# Loops on an Acidic, Greasy Helix Face: Refining a Nanobody

Some protein surfaces ask for two kinds of chemistry at once. The site here, on a SnoaL-like domain-containing protein from a Rhodobiaceae bacterium, is built mostly from helices, with a few strand and loop residues at its border. Acidic side chains stand close to oily ones, so a binder must bury grease against grease without leaving charges and polar groups unsatisfied.

The target's sequence: MSDNDEDIDIIKKLHNKYFELLSDNNMDELENLFSYPSAFKGFLNEIDIASDREDLKRVYEKLVSSAPQSDLDANITTSTELKNSIPYKLRDDTYVIIMEYSQYKEDKSEFFTGRACYLFTRSDDDWKISGVF

The binder is a nanobody, a single antibody domain that makes contact mainly through three loops, CDR1, CDR2 and CDR3. Its starting sequence: QVQLVESGGGLVQAGGSLRLSCAASGITGNFHLMAWYRQDPGKQRALVARIGFLGSTYYDDSVKGRFTISRDNAKNTVHLQMNSLKPEDTAVYYCNAFKFPRREHYWGQGTQVTVSS

Folding the sequences together gives this model.
Amino acid sequence: MSDNDEDIDIIKKLHNKYFELLSDNNMDELENLFSYPSAFKGFLNEIDIASDREDLKRVYEKLVSSAPQSDLDANITTSTELKNSIPYKLRDDTYVIIMEYSQYKEDKSEFFTGRACYLFTRSDDDWKISGVF
Amino acid sequence: QVQLVESGGGLVQAGGSLRLSCAASGITGNFHLMAWYRQDPGKQRALVARIGFLGSTYYDDSVKGRFTISRDNAKNTVHLQMNSLKPEDTAVYYCNAFKFPRREHYWGQGTQVTVSS
């Protein structure tokens, strides 16, 4: 097994853990998955920086509360399916995952497809999430 | 199976108060957003108030200063304190909860609020 295969396995597990903790809104454990500072693309085309664990809570509260009406309006979007996640190596200490997702109406028709990007960096043999775009 | 159960609706005279409560069960963890919507006959549900996990709030302009949303994260409950009620506040009020990343909405059955003049 190559070093790339081992890194990809670790990064995929980290990404899955991220979604588990996010889904449970477990911010205390979620904060352990990030490096600091970490960067986030907001819905208003801003870049937000979480400087530490406490600042990450603020960033996520802002992201959740400022999402566009199409993301939050129960009359428009009733579910989102997380789809293909593809890892890309940028260098030995840096990977990204590109994840596809689809949004569905109440009648289960698909009306939107999008992508998200997750930046992973390694320091001291620990992989962490360093950005969410 | 997630369930949201509202209580506290009823009939009240104008100028009075009601406190709506909603308790969630069948969930692991906590919801990112909880909210109260109202529905008038023949119309879509409309957002009245919303509260984030850390207490950030949003209120429709028509209820600012009169209604207060709050939540208890340990009990998975959300409340709407409705003061200085007016006949135009008469509607069915629905509890709503929301989770990322799958953007799932959960709804209560609704509770009738009727404000008589």

Numbering runs sequentially along each chain and does not follow an antibody scheme. On the target, the acids include Glu20, Asp24, Glu61 and Asp71, while Leu22, Leu63, Val64 and Leu72 supply much of the grease. Every structure and every effect on binding described here is computed, from how a structure prediction model judges the interface, and none is measured.

Each round changes the best design so far, called the baseline. A mutation is kept only if its round is predicted to improve on that baseline.

## Where the three loops meet the helices

The first round combines Asn30Asp + His32Phe + Ser56Thr. In CDR1, binder Asn30 pairs backbone to backbone with target Asp24, and the His32 side chain hydrogen-bonds to the backbone of Leu22 while packing on Leu22, Ser23, Asn25 and Val64. In CDR2, Ser56 hydrogen-bonds to Glu61 through both its backbone and its side chain. The trio underperforms the baseline in silico, and the starting design stays. Asp30 keeps its backbone pairing and Thr56 keeps its bonds to Glu61, but Phe32 has only packing to offer. The lost polar bond to Leu22 may be part of the cost, though three mutations share the result.

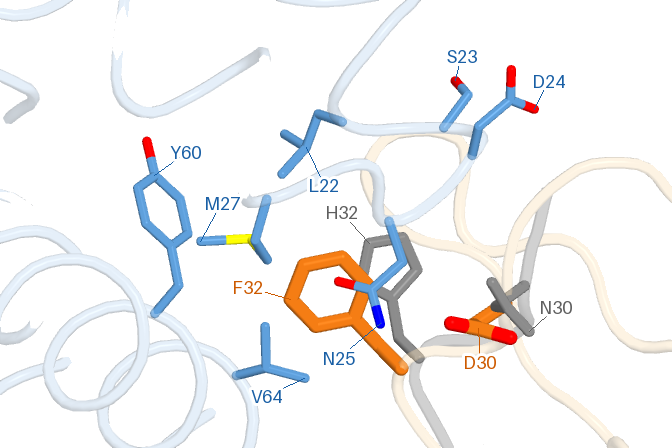
The binder mutations His32Phe and Asn30Asp near target residues Leu22, Ser23, Asp24, Asn25, Met27, Tyr60 and Val64, with old side chains in gray, new ones in orange and the target in blue. Dashes in these pictures mark polar contacts in a single prediction; the text follows the consensus of the predictions, so the two can differ.

The next round is a single mutation in CDR3, Pro101Phe. Pro101 packs on target Phe19, Leu22, Ser23 and Leu82. Computed binding goes up, and Phe101 joins the baseline. The new ring leaves Phe19 and Leu82 and settles on Leu22, Tyr60, Leu63 and Val64. Nearby, binder Lys99 now forms a salt bridge with Asp24. A likely reason for the gain is that a large aromatic ring suits this oily patch better than a small proline.

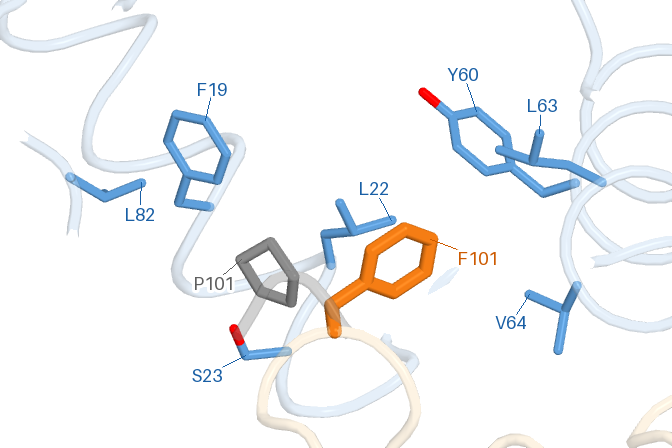
Pro101Phe beside target residues Phe19, Leu22, Ser23, Tyr60, Leu63, Val64 and Leu82.

One mutation per loop follows: His32Leu + Phe53Arg + His105Tyr. His32 still holds the backbone of Leu22, CDR2 residue Phe53 makes a backbone hydrogen bond to Glu61, and CDR3 residue His105 packs on Ala74. The model predicts a large loss, so the baseline is unchanged. It also gives no trustworthy placement for the altered loops, which means no contact can be blamed.

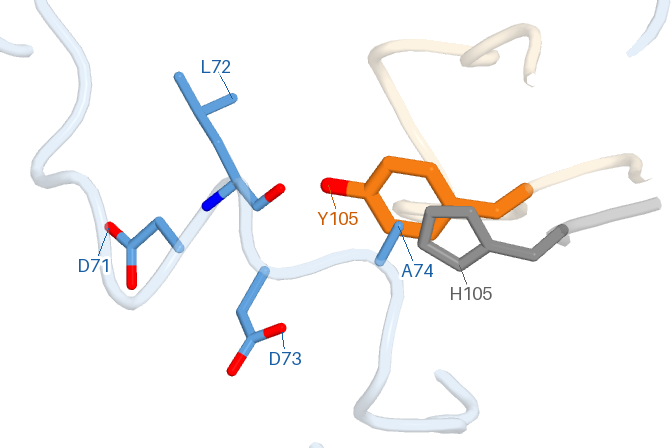
His105Tyr beside target residues Asp71, Leu72, Asp73 and Ala74.

## The CDR3 arginine and the CDR2 turn

Arg103Gly removes a long, charged CDR3 side chain that packs on target Asp71 and forms a salt bridge with it. Computed binding holds level, and Arg103 stays in the baseline. Gly103 has no side chain to reach Asp71, but its backbone pairs with that of Ser79. The salt bridge seems to contribute little overall, perhaps because the new pairing makes up for it.

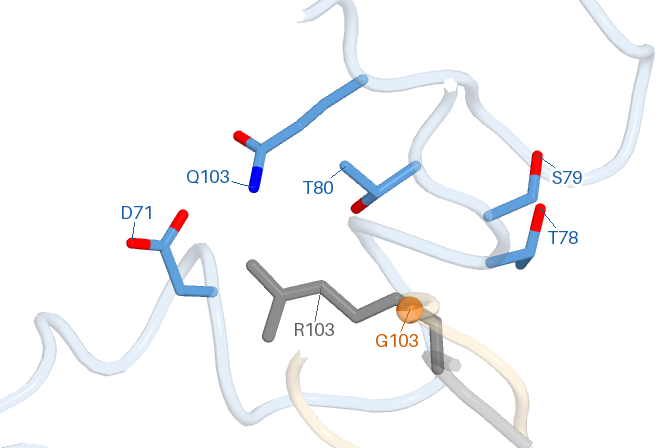
Arg103Gly beside target residues Asp71, Thr78, Ser79, Thr80 and Gln103.

Thr28Arg + Arg50Ile + Gly55Arg comes next. In the current model, CDR1 residue Thr28 makes only marginal contact with Asp24. In CDR2, Arg50 packs on Leu72 and Gly55 makes a backbone hydrogen bond to Glu61. The combination brings a predicted loss and is not carried forward. Arg28 does form salt bridges with Glu20 and Asp24, as opposite charges should. However, Ile50 has no steady contact with the target, and Arg55 loses the backbone bond. The new charge pairs apparently do not cover those costs, which remain tangled together.

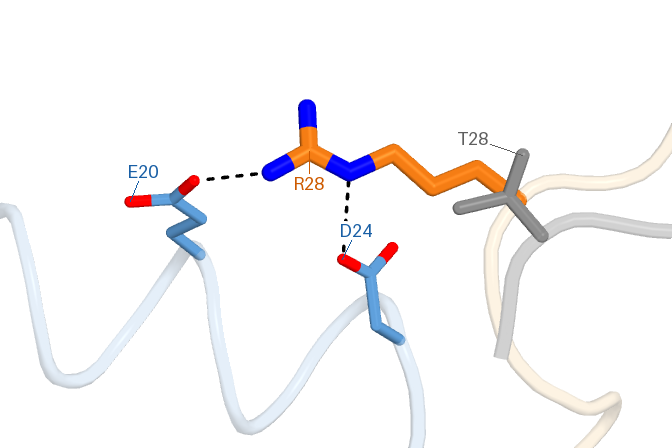
Thr28Arg beside target residues Glu20 and Asp24.

Gly55Pro then tests the CDR2 turn by itself, where Gly55 has that same backbone bond to Glu61. The result is a draw, and Gly55 remains. Pro55 loses the bond and only grazes Glu61, so this one hydrogen bond looks dispensable in the model.

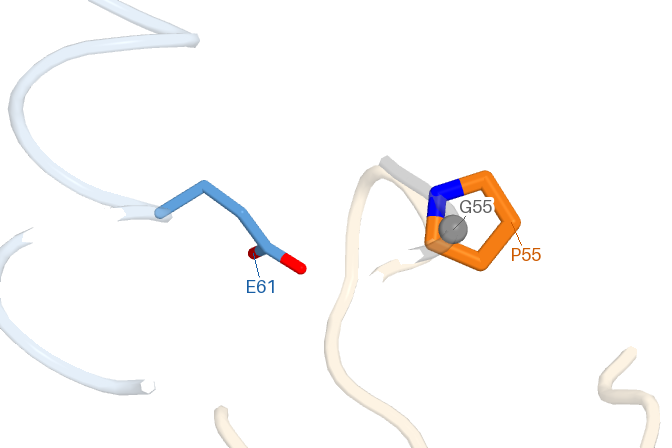
Gly55Pro beside target residue Glu61.

## The center of CDR3 and the edge of CDR2

Leu54Asn + Phe100His + Arg103Asn touches both loops. Leu54, in CDR2, packs on target Lys57 and Glu61 and makes a backbone bond to Glu61. Phe100, in CDR3, packs on Phe43, Val64, Ala67 and Leu72, while Arg103 has its salt bridge with Asp71. In silico the trio falls far below the baseline, which stands. Asn54 keeps only its packing on Glu61, His100 loses Leu72, and Asn103 makes only faint contacts. Putting more polar side chains at 54 and 100 probably weakens the oily contacts, but the round cannot divide the blame.

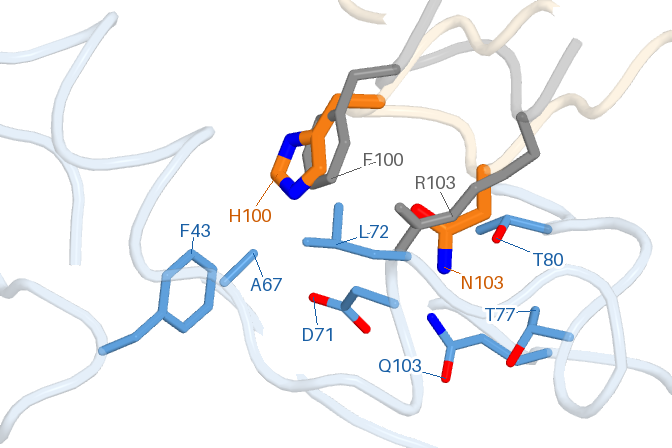
Phe100His and Arg103Asn beside target residues Phe43, Ala67, Asp71, Leu72, Thr77, Thr80 and Gln103.

With Thr28Asn + Phe53His + Phe100Leu, all three loops change again. Thr28 has little contact to lose, Phe53 has its backbone bond to Glu61, and Phe100 spans its four-residue pocket. Again the predicted loss is large, and nothing is kept. His53 swaps the Glu61 bond for a hydrogen bond to Asn25, and Leu100 touches only Val64. The smaller, non-aromatic side chain at 100 is a plausible contributor, not a proven one.

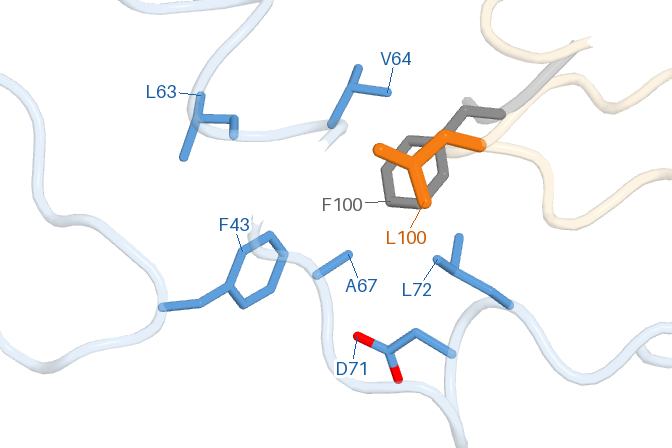
Phe100Leu beside target residues Phe43, Leu63, Val64, Ala67, Asp71 and Leu72.

Ser56Thr now appears alone. Ser56 still bonds to Glu61 through backbone and side chain. This time the mutation outperforms the baseline in silico, and Thr56 is carried forward. It keeps both bonds and also packs on Ser65, probably thanks to its extra methyl group. Thr56 was also in the losing first round, so its partners there are the likelier problem, although the baseline has changed since.

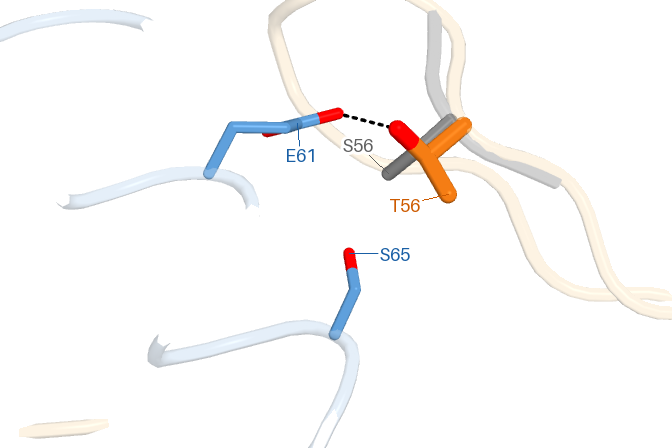
Ser56Thr beside target residues Glu61 and Ser65.

## Along CDR1 and its neighbors

Three adjacent CDR1 residues change in Phe31Met + His32Ala + Leu33Met. Phe31 makes a backbone bond to Asn25, His32 holds the backbone of Leu22, and Leu33 packs on Val64. Computed binding goes down, and the baseline stays. Met31 packs on Asn25 and Met27, and Met33 keeps Val64, but Ala32 barely meets Asn25. Alanine is too small and nonpolar to replace histidine's hydrogen bond, which may explain part of the loss.

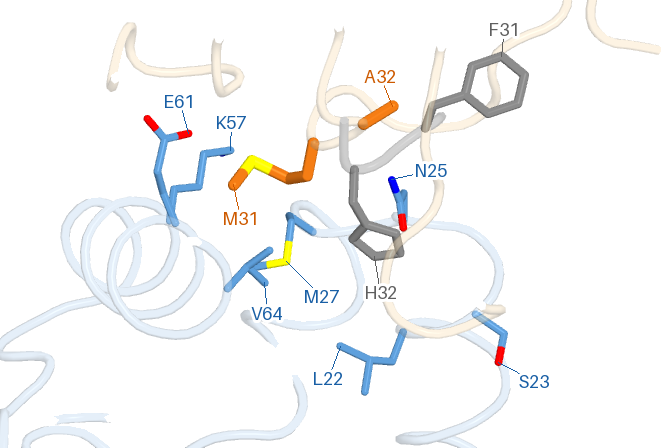
His32Ala and Phe31Met beside target residues Leu22, Ser23, Asn25, Met27, Lys57, Glu61 and Val64.

Phe53His + Arg103Ser + His105Phe returns to CDR2 and CDR3. The old residues supply a backbone bond to Glu61, the salt bridge with Asp71 and packing on Ala74. A steep predicted loss follows, so none is adopted. His53 keeps its backbone bond and Phe105 still packs on Ala74, while Ser103 loses Asp71. Elsewhere, Phe100 lets go of Leu72 and Phe101 of Tyr60. These shifts do not show which mutation does the damage.

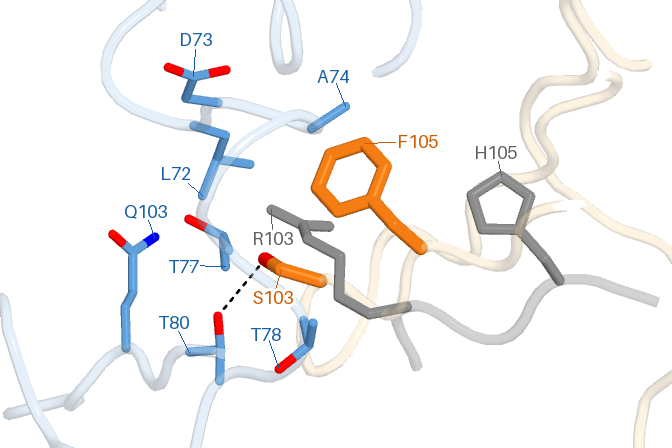
Arg103Ser and His105Phe beside target residues Leu72, Asp73, Ala74, Thr77, Thr78, Thr80 and Gln103.

The next set is Thr28Arg + Gly29Asn + Arg102Gln. Thr28 now hydrogen-bonds to Asp24, Gly29 lies close to Asp24 with little contact, and CDR3 residue Arg102 packs on Ser23. Together they give a predicted gain, and all three enter the baseline. Arg28 only brushes Glu20 and Asp24, and Gln102 keeps the packing on Ser23. The clearest change is Asn29, which packs on Asp24 and Asn26 and whose side chain bonds to the backbone of Asn25. Its polar group suits this polar edge, but the credit belongs to the trio.

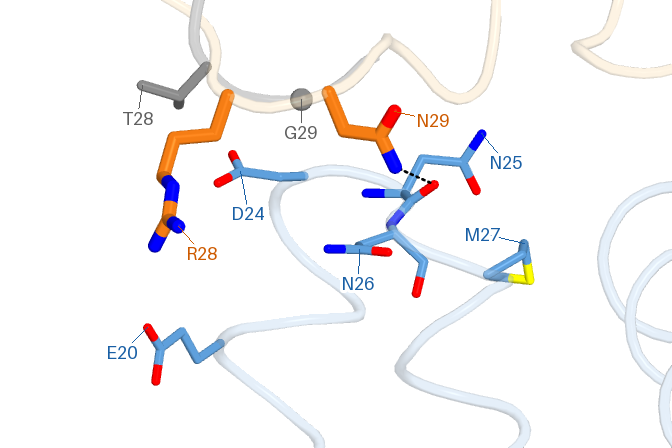
Gly29Asn and Thr28Arg beside target residues Glu20, Asp24, Asn25, Asn26 and Met27.

Asn29His + Leu33Asn + Arg50Asn follows. Asn29 has its new contacts, Leu33 packs on Val64, and Arg50 both packs on Leu72 and hydrogen-bonds to its backbone. The trio does far worse in the model, and the baseline holds. His29 bonds to Asn26 instead, Asn33 hardly meets Val64, and Asn50 reaches nothing steadily. Asparagine is shorter than arginine and more polar than leucine, so either position could be costly.

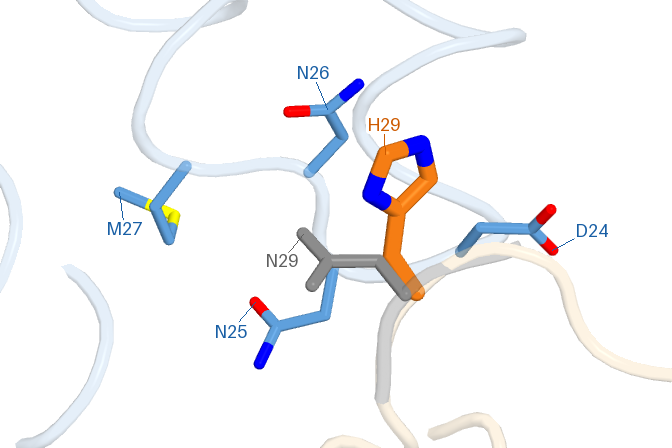
Asn29His beside target residues Asp24, Asn25, Asn26 and Met27.

## CDR3 and CDR1, position by position

Phe100Leu returns without partners. Phe100 packs on Phe43, Val64, Ala67 and Leu72. Computed binding drops sharply, and Phe100 stays. Leu100 retains only Val64, and neighboring Phe101 loses Leu63 and Val64. Here the loss belongs to one mutation: leucine is oily too, but it probably lacks the size and flat aromatic surface to fill this pocket.

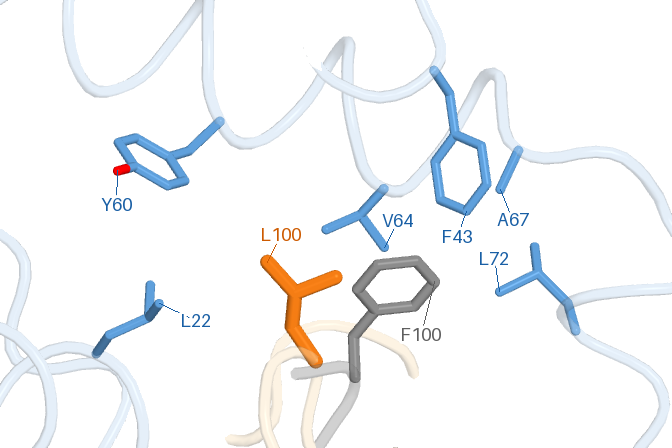
Phe100Leu beside target residues Leu22, Phe43, Tyr60, Val64, Ala67 and Leu72.

Asn30Lys puts a positive charge near Asp24. Asn30 pairs with Asp24 through the backbone and hydrogen-bonds to Asn25. The mutation underperforms in silico, and Asn30 is retained. Lys30 packs on Asn25, but both of the old bonds are gone. Being near an acid does not appear to make up for them.

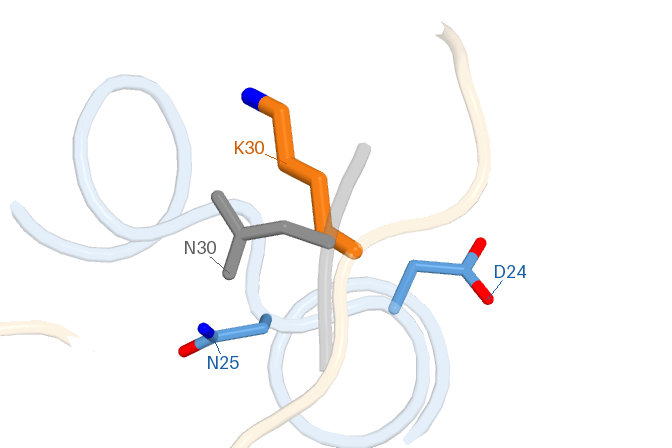
Asn30Lys beside target residues Asp24 and Asn25.

Gln102His changes the CDR3 residue that packs on Ser23. It produces a large predicted loss, and Gln102 stays. His102 still packs on Ser23, and Asn29 even gains a hydrogen bond to Asp24, while Lys99 loses its salt bridge there. That lost charge pair may matter, but the contacts do not fully account for so large a drop.

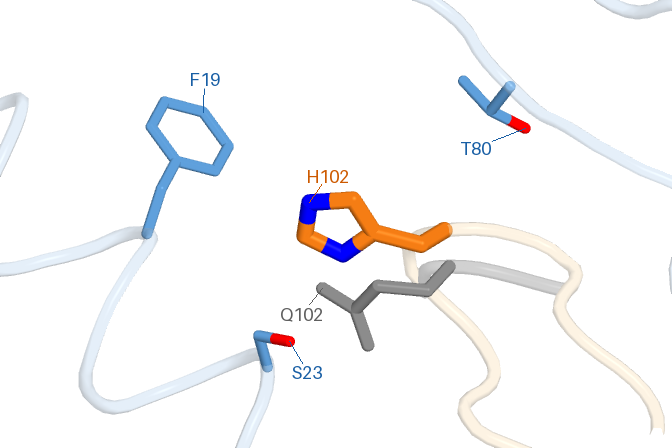
Gln102His beside target residues Phe19, Ser23 and Thr80.

Ile27Leu + Asn29Phe + Phe53Tyr pairs two CDR1 mutations with one in CDR2. Ile27 has no steady target contact, Asn29 binds the polar edge, and Phe53 packs on Asn25, Met27, Tyr60 and Glu61 besides its backbone bond to Glu61. The set is far weaker by prediction and is dropped. Phe29 makes no steady contact, and Tyr53 packs only on Glu61. An oily ring is a poor match for the polar surroundings of 29, though the shares of blame stay open.

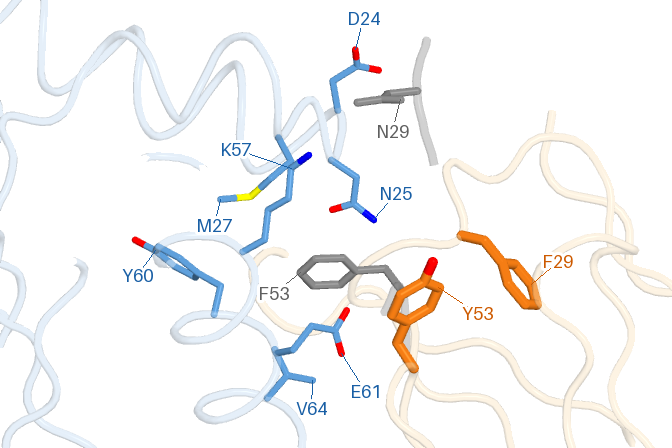
Phe53Tyr and Asn29Phe beside target residues Asp24, Asn25, Met27, Lys57, Tyr60, Glu61 and Val64.

Phe31Thr + Leu54Thr + Phe100Leu alters each loop once. Phe31 only skims Asn25, Leu54 packs on Lys57 and Glu61 with a backbone bond to Glu61, and Phe100 fills its pocket. The outcome is another large predicted loss, and the baseline is unchanged. The model cannot place the new residues reliably. Since Phe100Leu is very costly alone, it could account for much of this, leaving the other two unjudged.

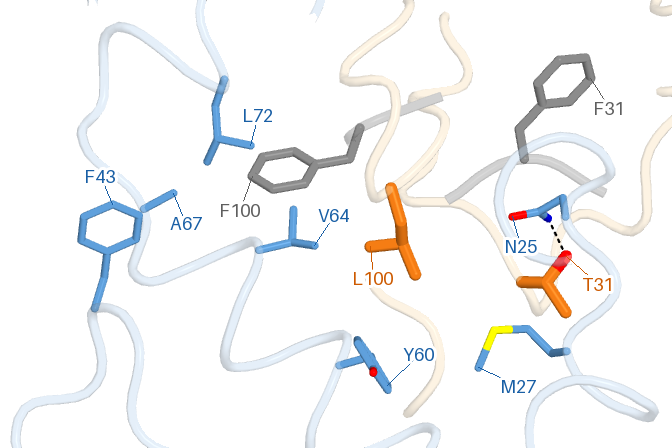
Phe100Leu and Phe31Thr beside target residues Asn25, Met27, Phe43, Tyr60, Val64, Ala67 and Leu72.

## The best design

The overall best is the baseline set by Thr28Arg + Gly29Asn + Arg102Gln, which also carries Pro101Phe and Ser56Thr. Its computed binding is far better than the starting design's, and its modelled interface is confident. Its sequence: QVQLVESGGGLVQAGGSLRLSCAASGIRNNFHLMAWYRQDPGKQRALVARIGFLGTTYYDDSVKGRFTISRDNAKNTVHLQMNSLKPEDTAVYYCNAFKFFQREHYWGQGTQVTVSS

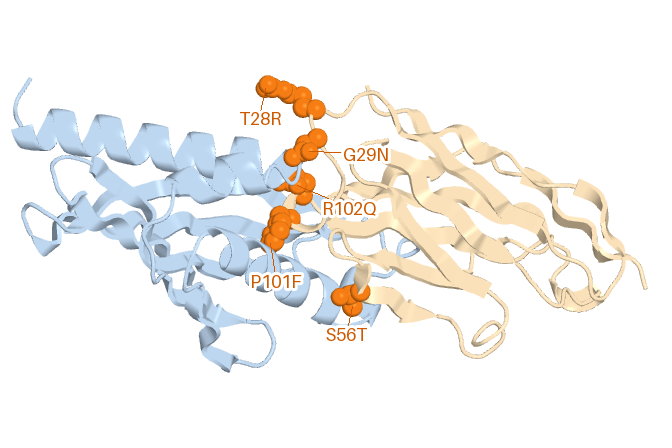
The whole complex, with the target in pale blue, the binder in pale orange, and the side chains that differ from the start as orange spheres.

## What this target wants from a binder

The predictions favor a broad aromatic anchor in CDR3. Position 100 needs phenylalanine: leucine alone is very costly, and histidine appears only in a losing set. Position 101 also gains from phenylalanine in place of proline, over Leu22, Tyr60, Leu63 and Val64.

Around this anchor, polar side chains need the right shape as well as the right charge. Position 56 favors threonine, which bonds to Glu61 and packs on Ser65. Position 30 favors asparagine, since lysine loses alone and aspartate loses in company. At 102, glutamine is preferred to histidine, for reasons the contacts leave unclear. Asparagine at 29 and arginine at 28 arrive in a winning set, but arginine at 28 also appears in a losing one, so its own value is unsettled.

Other positions have only grouped evidence. Every replacement tried for His32, Leu33, Arg50, Phe53, Leu54 and His105 sits in a losing combination, so keeping them is the cautious choice. By contrast, glycine at 103 and proline at 55 change nothing noticeable, which marks those sites as more tolerant.

What to avoid, then, is shrinking the aromatic at 100, trading established hydrogen bonds for charge alone, and assuming that a visible salt bridge must improve predicted binding.